Shaping a minibinder against a fimbrial-type adhesion domain

The starting design was a helical minibinder of 75 residues, set against strands and loops of a fimbrial-type adhesion domain-containing protein from Enterobacterales.

Target sequence: MTKYIISMLLLFSLPSLTYAKEIKTSVVTIYGKVLAKPCTIIPSNKVVDLGDIFTYKLNPYSDWVDFDITMTNCPNVTNNVSAVFSGDYNVANRYFINKGTSTNVGVQIRNKDNSVLIRSGDSINKKIGNVNNSTVIFNLSARVIKLNGPTSSGTLQSIINVTYTWA

Starting design: SELEANVEKLLPKLKAEMLAAYSDLKQYYDAYLEQPDNELLKKALERNAKQYKKVYKRHMRRKRRAEGGEPDDDD

Modelled complex:
Amino acid sequence: MTKYIISMLLLFSLPSLTYAKEIKTSVVTIYGKVLAKPCTIIPSNKVVDLGDIFTYKLNPYSDWVDFDITMTNCPNVTNNVSAVFSGDYNVANRYFINKGTSTNVGVQIRNKDNSVLIRSGDSINKKIGNVNNSTVIFNLSARVIKLNGPTSSGTLQSIINVTYTWA
Amino acid sequence: SELEANVEKLLPKLKAEMLAAYSDLKQYYDAYLEQPDNELLKKALERNAKQYKKVYKRHMRRKRRAEGGEPDDDD
Repeated sequence: MTKYIISMLLLFSLPSLTYAKEIKTSVVTIYGKVLAKPCTIIPSNKVVDLGDIFTYKLNPYSDWVDFDITMTNCPNVTNNVSAVFSGDYNVANRYFINKGTSTNVGVQIRNKDNSVLIRSGDSINKKIGNVNNSTVIFNLSARVIKLNGPTSSGTLQSIINVTYTWA
Repeated sequence: SELEANVEKLLPKLKAEMLAAYSDLKQYYDAYLEQPDNELLKKALERNAKQYKKVYKRHMRRKRRAEGGEPDDDD
């Protein structure tokens, strides 16, 4: 009787060596950032063709040429959007500088909504919300202005950078 | 539509100076196709199609002048 009790106690110690009850924990950390899609700008690069302009018809302005820039597919939480205009600009006489070969001409740009001339550093701000399918249109116009001095035939080119923000 | 047909027919024949006007029109057309019930995009597409037609007519007039032809009457 007593010999079997001691042998049973020794058999009890052997099962504790198995791997079946051992639990190993590893941590897998998954890190990421879910971002809202930015607004789409249309067109991505705008070229405004002012056409062929005869110098004798600048008294002192050409006709306005209308053009649009559109922001669409803005994030659902977007309330306000803006476009900030910058370029080589003559503040005193209110024109963007011609980088082409024609002399004594410049470019003016306006916000067509209120007919206000746009200067370098100016912004146009618009509300967007859920109305208009998260879309806004900047309605703009460009024209040639004759400056003081003789105007020569040549090319007209003015480069305006537009920086878009939304919130 | 007529707008869709005009865009597709003109693409392979456009000169480099026309490519910018075509690119703008195509971007508005693609945006319209994604949102066909967006009235703002539809109006913007219509305005850009009209402006493209003006640019195309001017380009063809310049080409005829360069080749010694007579100006087109419907400037």

All structures and binding outcomes here were computed, and none was checked by experiment.

On binder helix 2, D24, Q27 and Y28 gathered around target P43, and D24 formed a salt bridge with target K46. In the following loop, Q35 hydrogen-bonded to target T72 and N73, and N38 to target T135. Helix 3 began with L40 and L41 resting against target T135. Farther along, R47, R58 and R62 paired with target D68, D49 and D52, respectively.

1. With L to F at position 41, the complex was predicted to be much less stable than with the starting design. The helix 3 leucine had rested on target T135, and the variant could not be placed reliably. The aromatic ring was perhaps too bulky for that space. Leucine stayed.

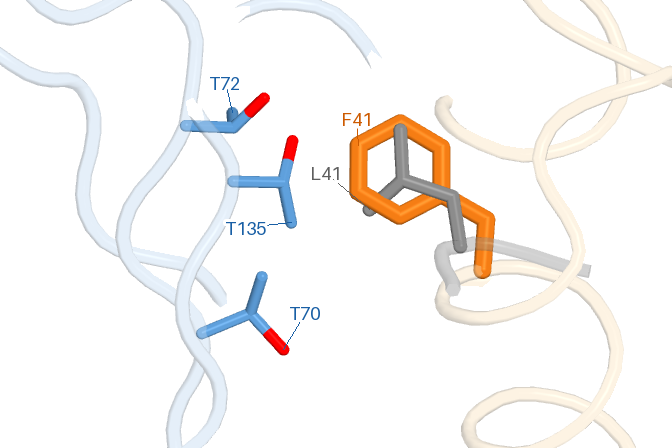
L to F at position 41 near target T70, T72 and T135, with the old side chain gray, the new one orange and target residues blue. The close-ups each come from a single predicted structure, whose polar contacts are dashed; the text counts only contacts that most of the models share.

2. The variant with Q to W at position 27 was expected to bind far less avidly than the starting design. This helix 2 glutamine had touched target P43 and hydrogen-bonded to the backbone of target S44. No dependable binding mode emerged, possibly because a rigid indole could not reproduce that bond. Glutamine was kept.

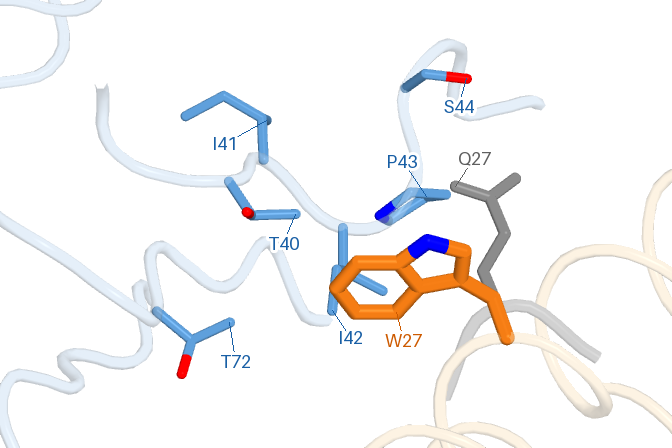
Q to W at position 27, overlaid on the earlier pose, near target I42, P43 and S44.

3. Relative to the starting design, Y to N at position 28 with R to S at position 62 seemed to strongly disfavor the modelled complex. Y28 had packed against and hydrogen-bonded to target I42 and T70, while R62 had paired with target D52. The variant's placement was uncertain, and losing either the ring or the charge could have been responsible. Neither substitution was retained.

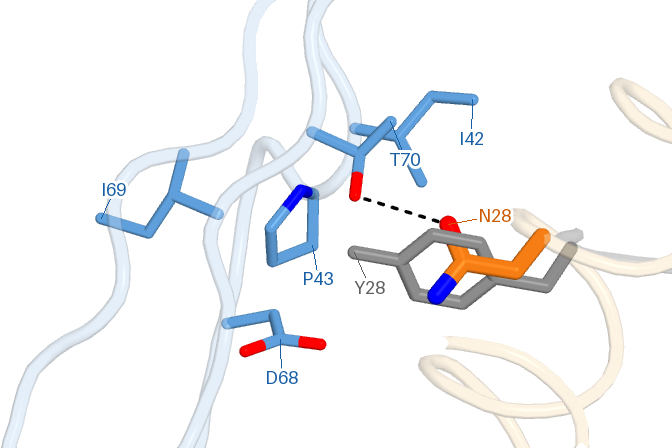
Y to N at position 28 near target I42, P43 and T70.

4. For Q to V at position 35, predicted binding deteriorated versus the starting design. The loop glutamine had hydrogen-bonded to target T72 and N73. A short, nonpolar valine side chain cannot do so, which may explain why no clear pose was found. Glutamine remained.

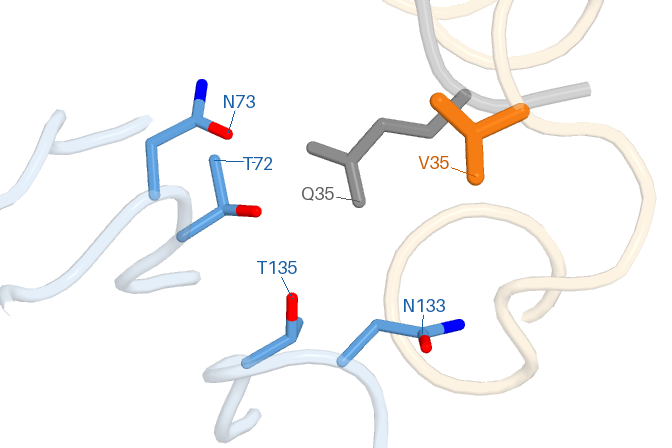
Q to V at position 35, overlaid on the earlier pose, near target T72 and N73.

5. R to M at position 58 left predicted binding about level with the starting design. Methionine preserved the packing of helix 3 against target G51 but gave up the salt bridge to target D49, suggesting that this charge pair contributed little. The substitution was not carried forward.

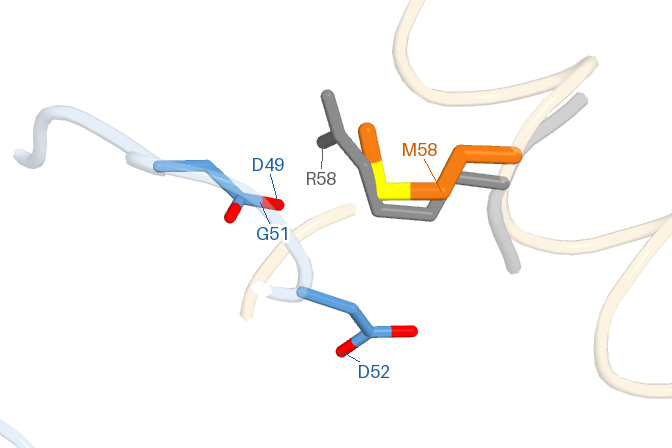
R to M at position 58 near target D49, G51 and D52.

6. L to A at position 41 with Q to K at position 51 was predicted to bind much more loosely than the starting design, and was dropped. On helix 3, L41 had contacted target T135 and Q51 had hydrogen-bonded to the backbone of target D66. With no trustworthy pose, lost packing could not be distinguished from a disrupted bond.

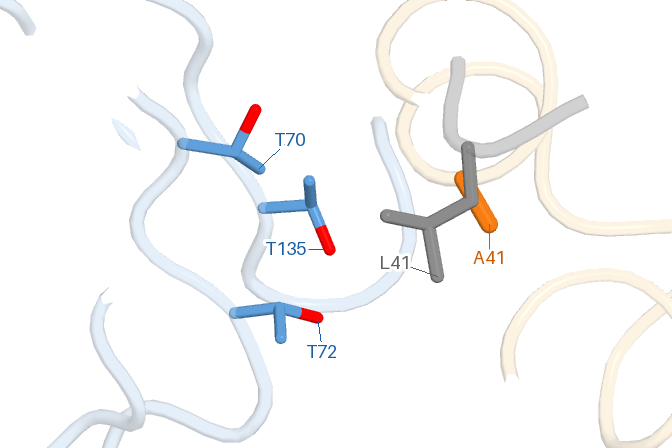
L to A at position 41, overlaid on the earlier pose, near target T70, T72 and T135.

7. With Y to F at position 28 and N to S at position 38, the computed complex was far less stable, so the starting design stood. The variant had no well-defined placement. Phenylalanine lacked the hydroxyl available for bonds to target I42 and T70, and serine may have been too short to reach target T135. Either could have mattered.

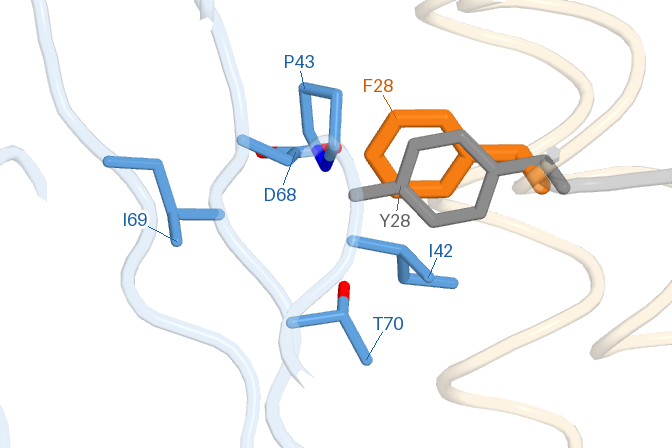
Y to F at position 28 near target I42, P43 and T70.

8. The variant with A to G at position 20 was expected to bind more avidly than the starting design, and became the best design so far. Neither residue made a lasting target contact, but others on helix 2 rearranged. D24 traded its salt bridge with target K46 for a hydrogen bond to the backbone of target V47. Q27 gained a bond to target S44, and Y28 left target T70 for the backbone of target D68. Glycine may have let the helix settle differently.

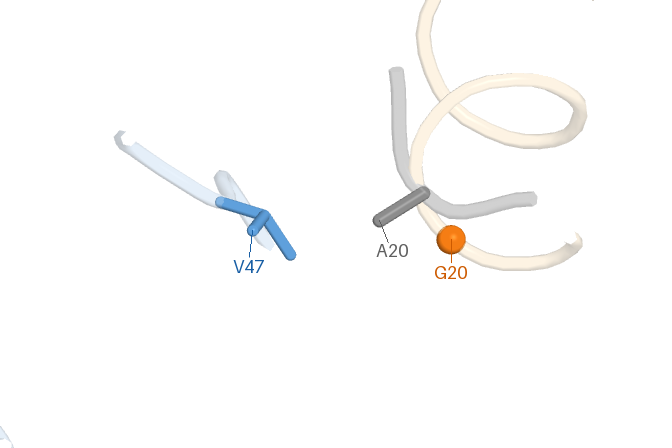
A to G at position 20 near target V47.

9. Relative to the best design so far, M to Q at position 18 with K to H at position 53 seemed to favor the modelled complex, and both were carried forward. Neither site, in a loop and helix 3 respectively, steadily touched the target before or after. Binder Y28 and Y52 gained hydrogen bonds to target K46, while Y28 lost its bond to the backbone of target I42. The benefit appeared indirect and could not be assigned to either substitution.

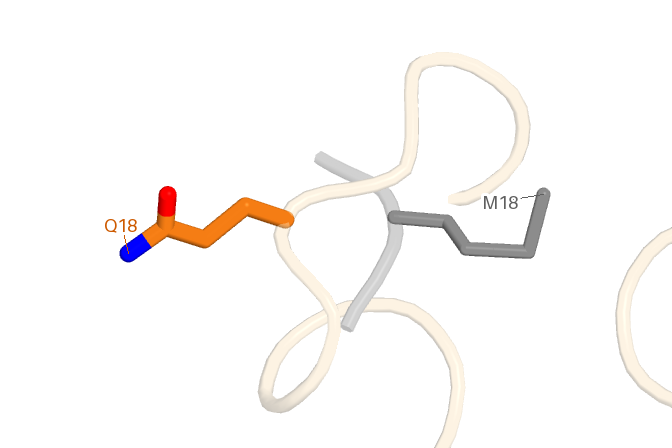
M to Q at position 18, with no target residue close enough to draw.

10. For R to E at position 65, predicted binding held roughly steady versus the best design so far. This helix 3 site had no persistent target contact with either charge. Nearby binder R61 gained a salt bridge to target D52 without evident benefit, and the variant was set aside.

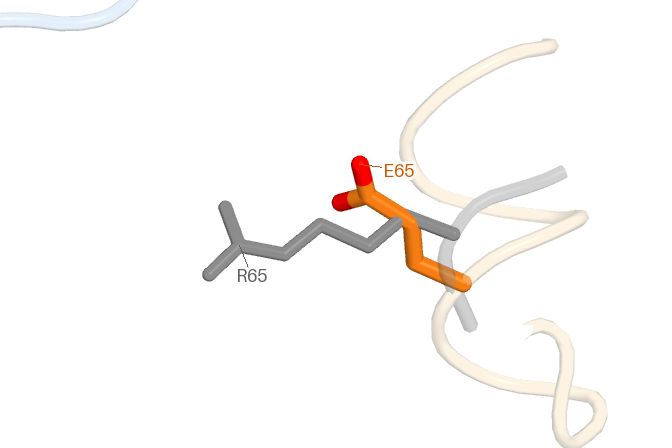
R to E at position 65, with no target residue within drawing range.

11. D to Y at position 24 with A to L at position 31 sent predicted binding far below the best design so far. On helix 2, D24 had engaged target P43 and the backbone of target V47, while A31 lay against target I42. No reliable pose remained, perhaps because one or both larger side chains crowded this face. Both were discarded.

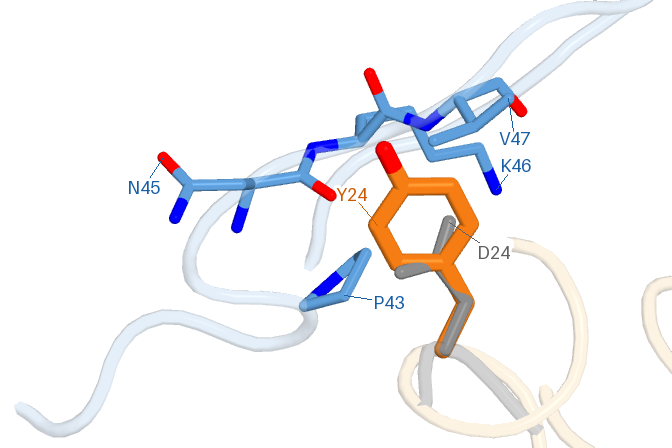
D to Y at position 24, overlaid on the earlier pose, near target P43, K46 and V47.

12. P to A at position 12 with N to D at position 38 was predicted to bind more loosely than the best design so far, and was not kept. Position 12, on helix 1, made no steady target contact, and aspartate preserved the loop's hydrogen bond to target T135. The contacts did not explain the decline.

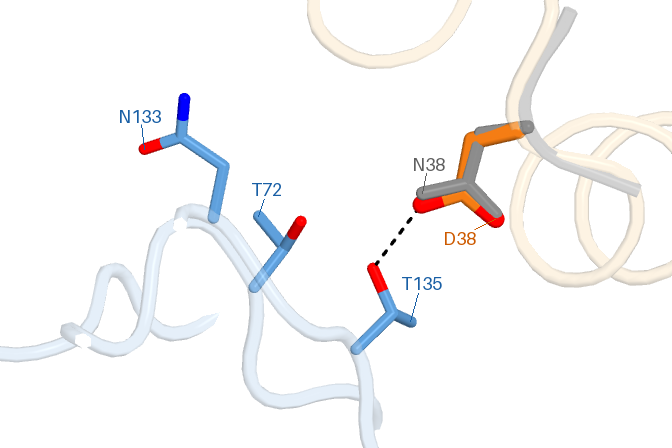
N to D at position 38 near target T72, N133 and T135.

13. With N to D at position 38 and V to A at position 55, the complex was predicted to be less stable, leaving the best design so far unchanged. D38 again bonded to target T135, but alanine only grazed target D49, where the helix 3 valine had packed. That loss may have contributed, although the repeated decline also cast suspicion on a negative charge at position 38.

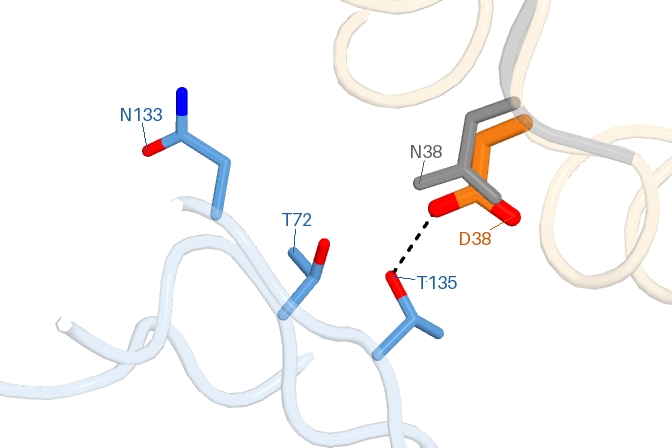
N to D at position 38 beside target T72, N133 and T135.

14. The variant with L to H at position 40 and R to I at position 47 was expected to bind less avidly than the best design so far, and was dropped. Histidine still touched target T135 but lost target I137, while isoleucine could not replace the salt bridge to target D68. Binder L41 also left target T135. Helix 3 plausibly suffered from poorer packing, lost charge pairing or both.

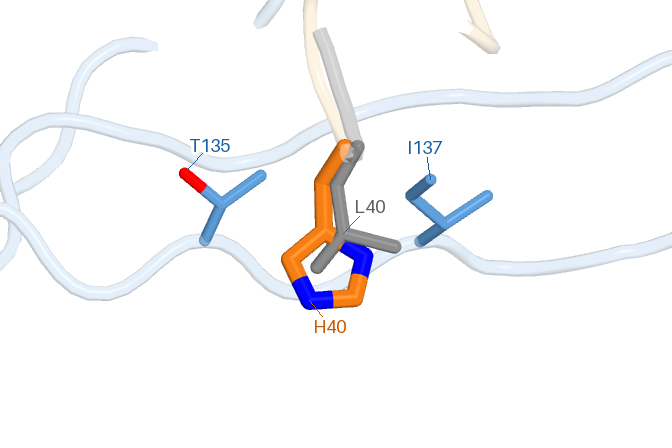
L to H at position 40 near target T135 and I137.

15. Relative to the best design so far, Y to K at position 28 with L to Y at position 40 seemed to greatly disfavor the modelled complex. No convincing placement was found. Lysine may have been repelled by target K46, a bonding partner of Y28, or tyrosine may have overfilled the leucine's site on target T135 and I137. Neither was adopted.

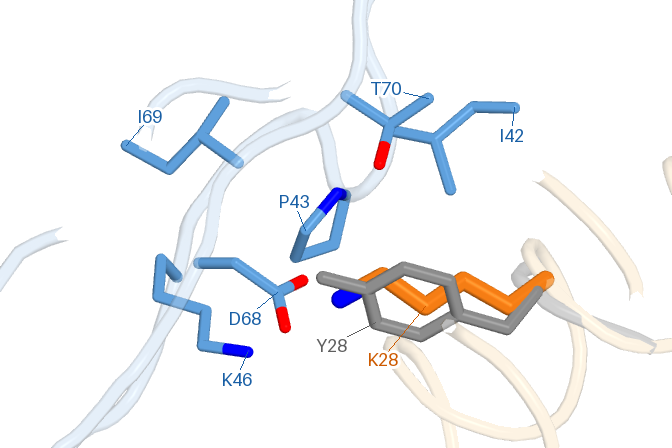
Y to K at position 28, overlaid on the earlier pose, near target I42, K46 and D68.

16. For Y to M at position 28 with D to E at position 74, predicted binding deteriorated, and the best design so far stood. Methionine still packed against target I42 but lost target P43 and the hydrogen bonds to target K46 and D68. Binder V55 also came off target D49. Since position 74, in the tail, made no regular contact, losing tyrosine was the likelier cause.

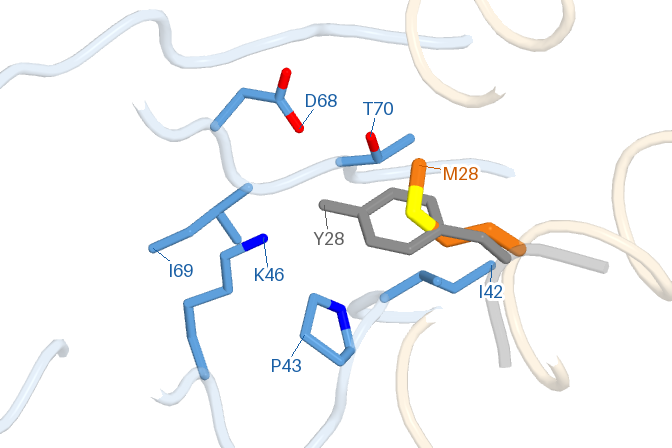
Y to M at position 28 near target I42, P43, K46 and D68.

17. K to E at position 43 with R to E at position 65 raised predicted binding above the best design so far, and both were kept. Neither helix 3 site held a target contact before or after. However, binder N38 gained packing and a hydrogen bond with target N132, and the backbone of binder E39 bonded to it too, while L41 left target T135. Because E65 alone had been neutral, E43 probably mattered, by itself or in combination.

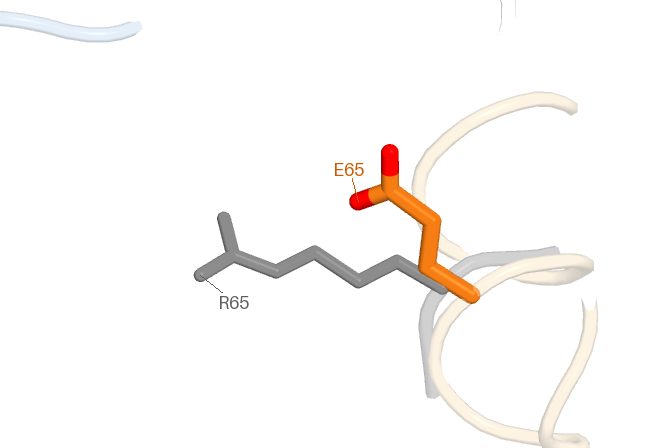
R to E at position 65, with no target residue near enough to show.

18. N to E at position 38 with R to A at position 47 was predicted to bind far more loosely than the best design so far, and was discarded. Glutamate held target T135 but lost target N132, and alanine removed the salt bridge to target D68. The binder shifted, breaking hydrogen bonds from Y28 to target K46 and from Q35 to target T72 and N133. Either substitution could have prompted the movement.

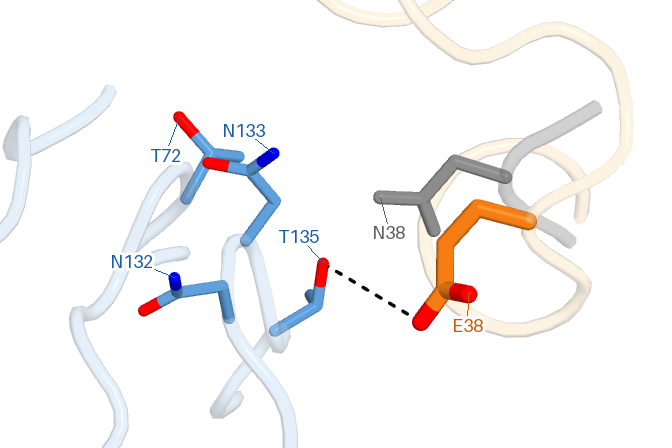
N to E at position 38 near target N132, N133 and T135.

The best design overall was variant 17, which carried Q18, G20, E43, H53 and E65 and was predicted to bind far better than the start, with a confidently modelled interface.

Final design: SELEANVEKLLPKLKAEQLGAYSDLKQYYDAYLEQPDNELLKEALERNAKQYHKVYKRHMRRKREAEGGEPDDDD

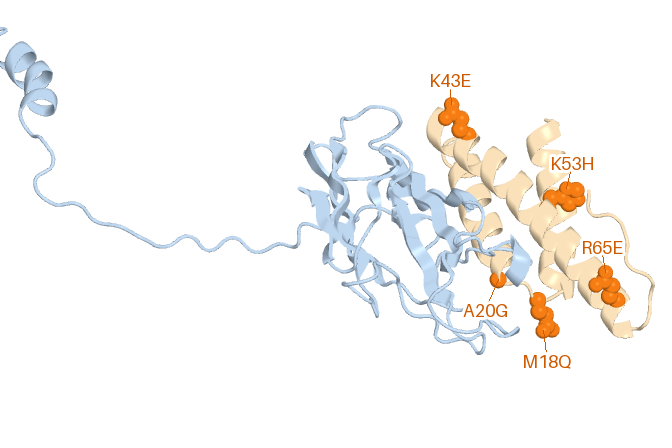
The final complex, with the target pale blue, the binder pale orange and side chains that differ from the start as orange spheres.

The predictions favored a binder with tyrosine at position 28, combining packing on target I42 and P43 with hydrogen bonds to target K46 and D68. Around it they favored polar D24 and Q27 and a small A31. The loop suited neutral amides, with Q35 reaching target T72, N73 and N133, and N38 reaching target N132 and T135.

On helix 3, the preferred arrangement placed leucine at position 40 against target T135 and I137, arginine at 47 against target D68, and valine at 55 against target D49. Binder N48 and Y52 supplied hydrogen bonds to target K46. Arginines at 58, 61 and 62 faced target D49 and D52, although the charge at 58 appeared dispensable.

The predictions argued against bulky aromatics at binder positions 27 and 41 and against valine at 35. Less directly, since the evidence came from paired substitutions, they discouraged replacing Y28, L40 or R47, enlarging D24 and A31, or putting an acid at 38. The predicted gains all came from leaving the contacting side chains in place and changing residues outside the direct interface.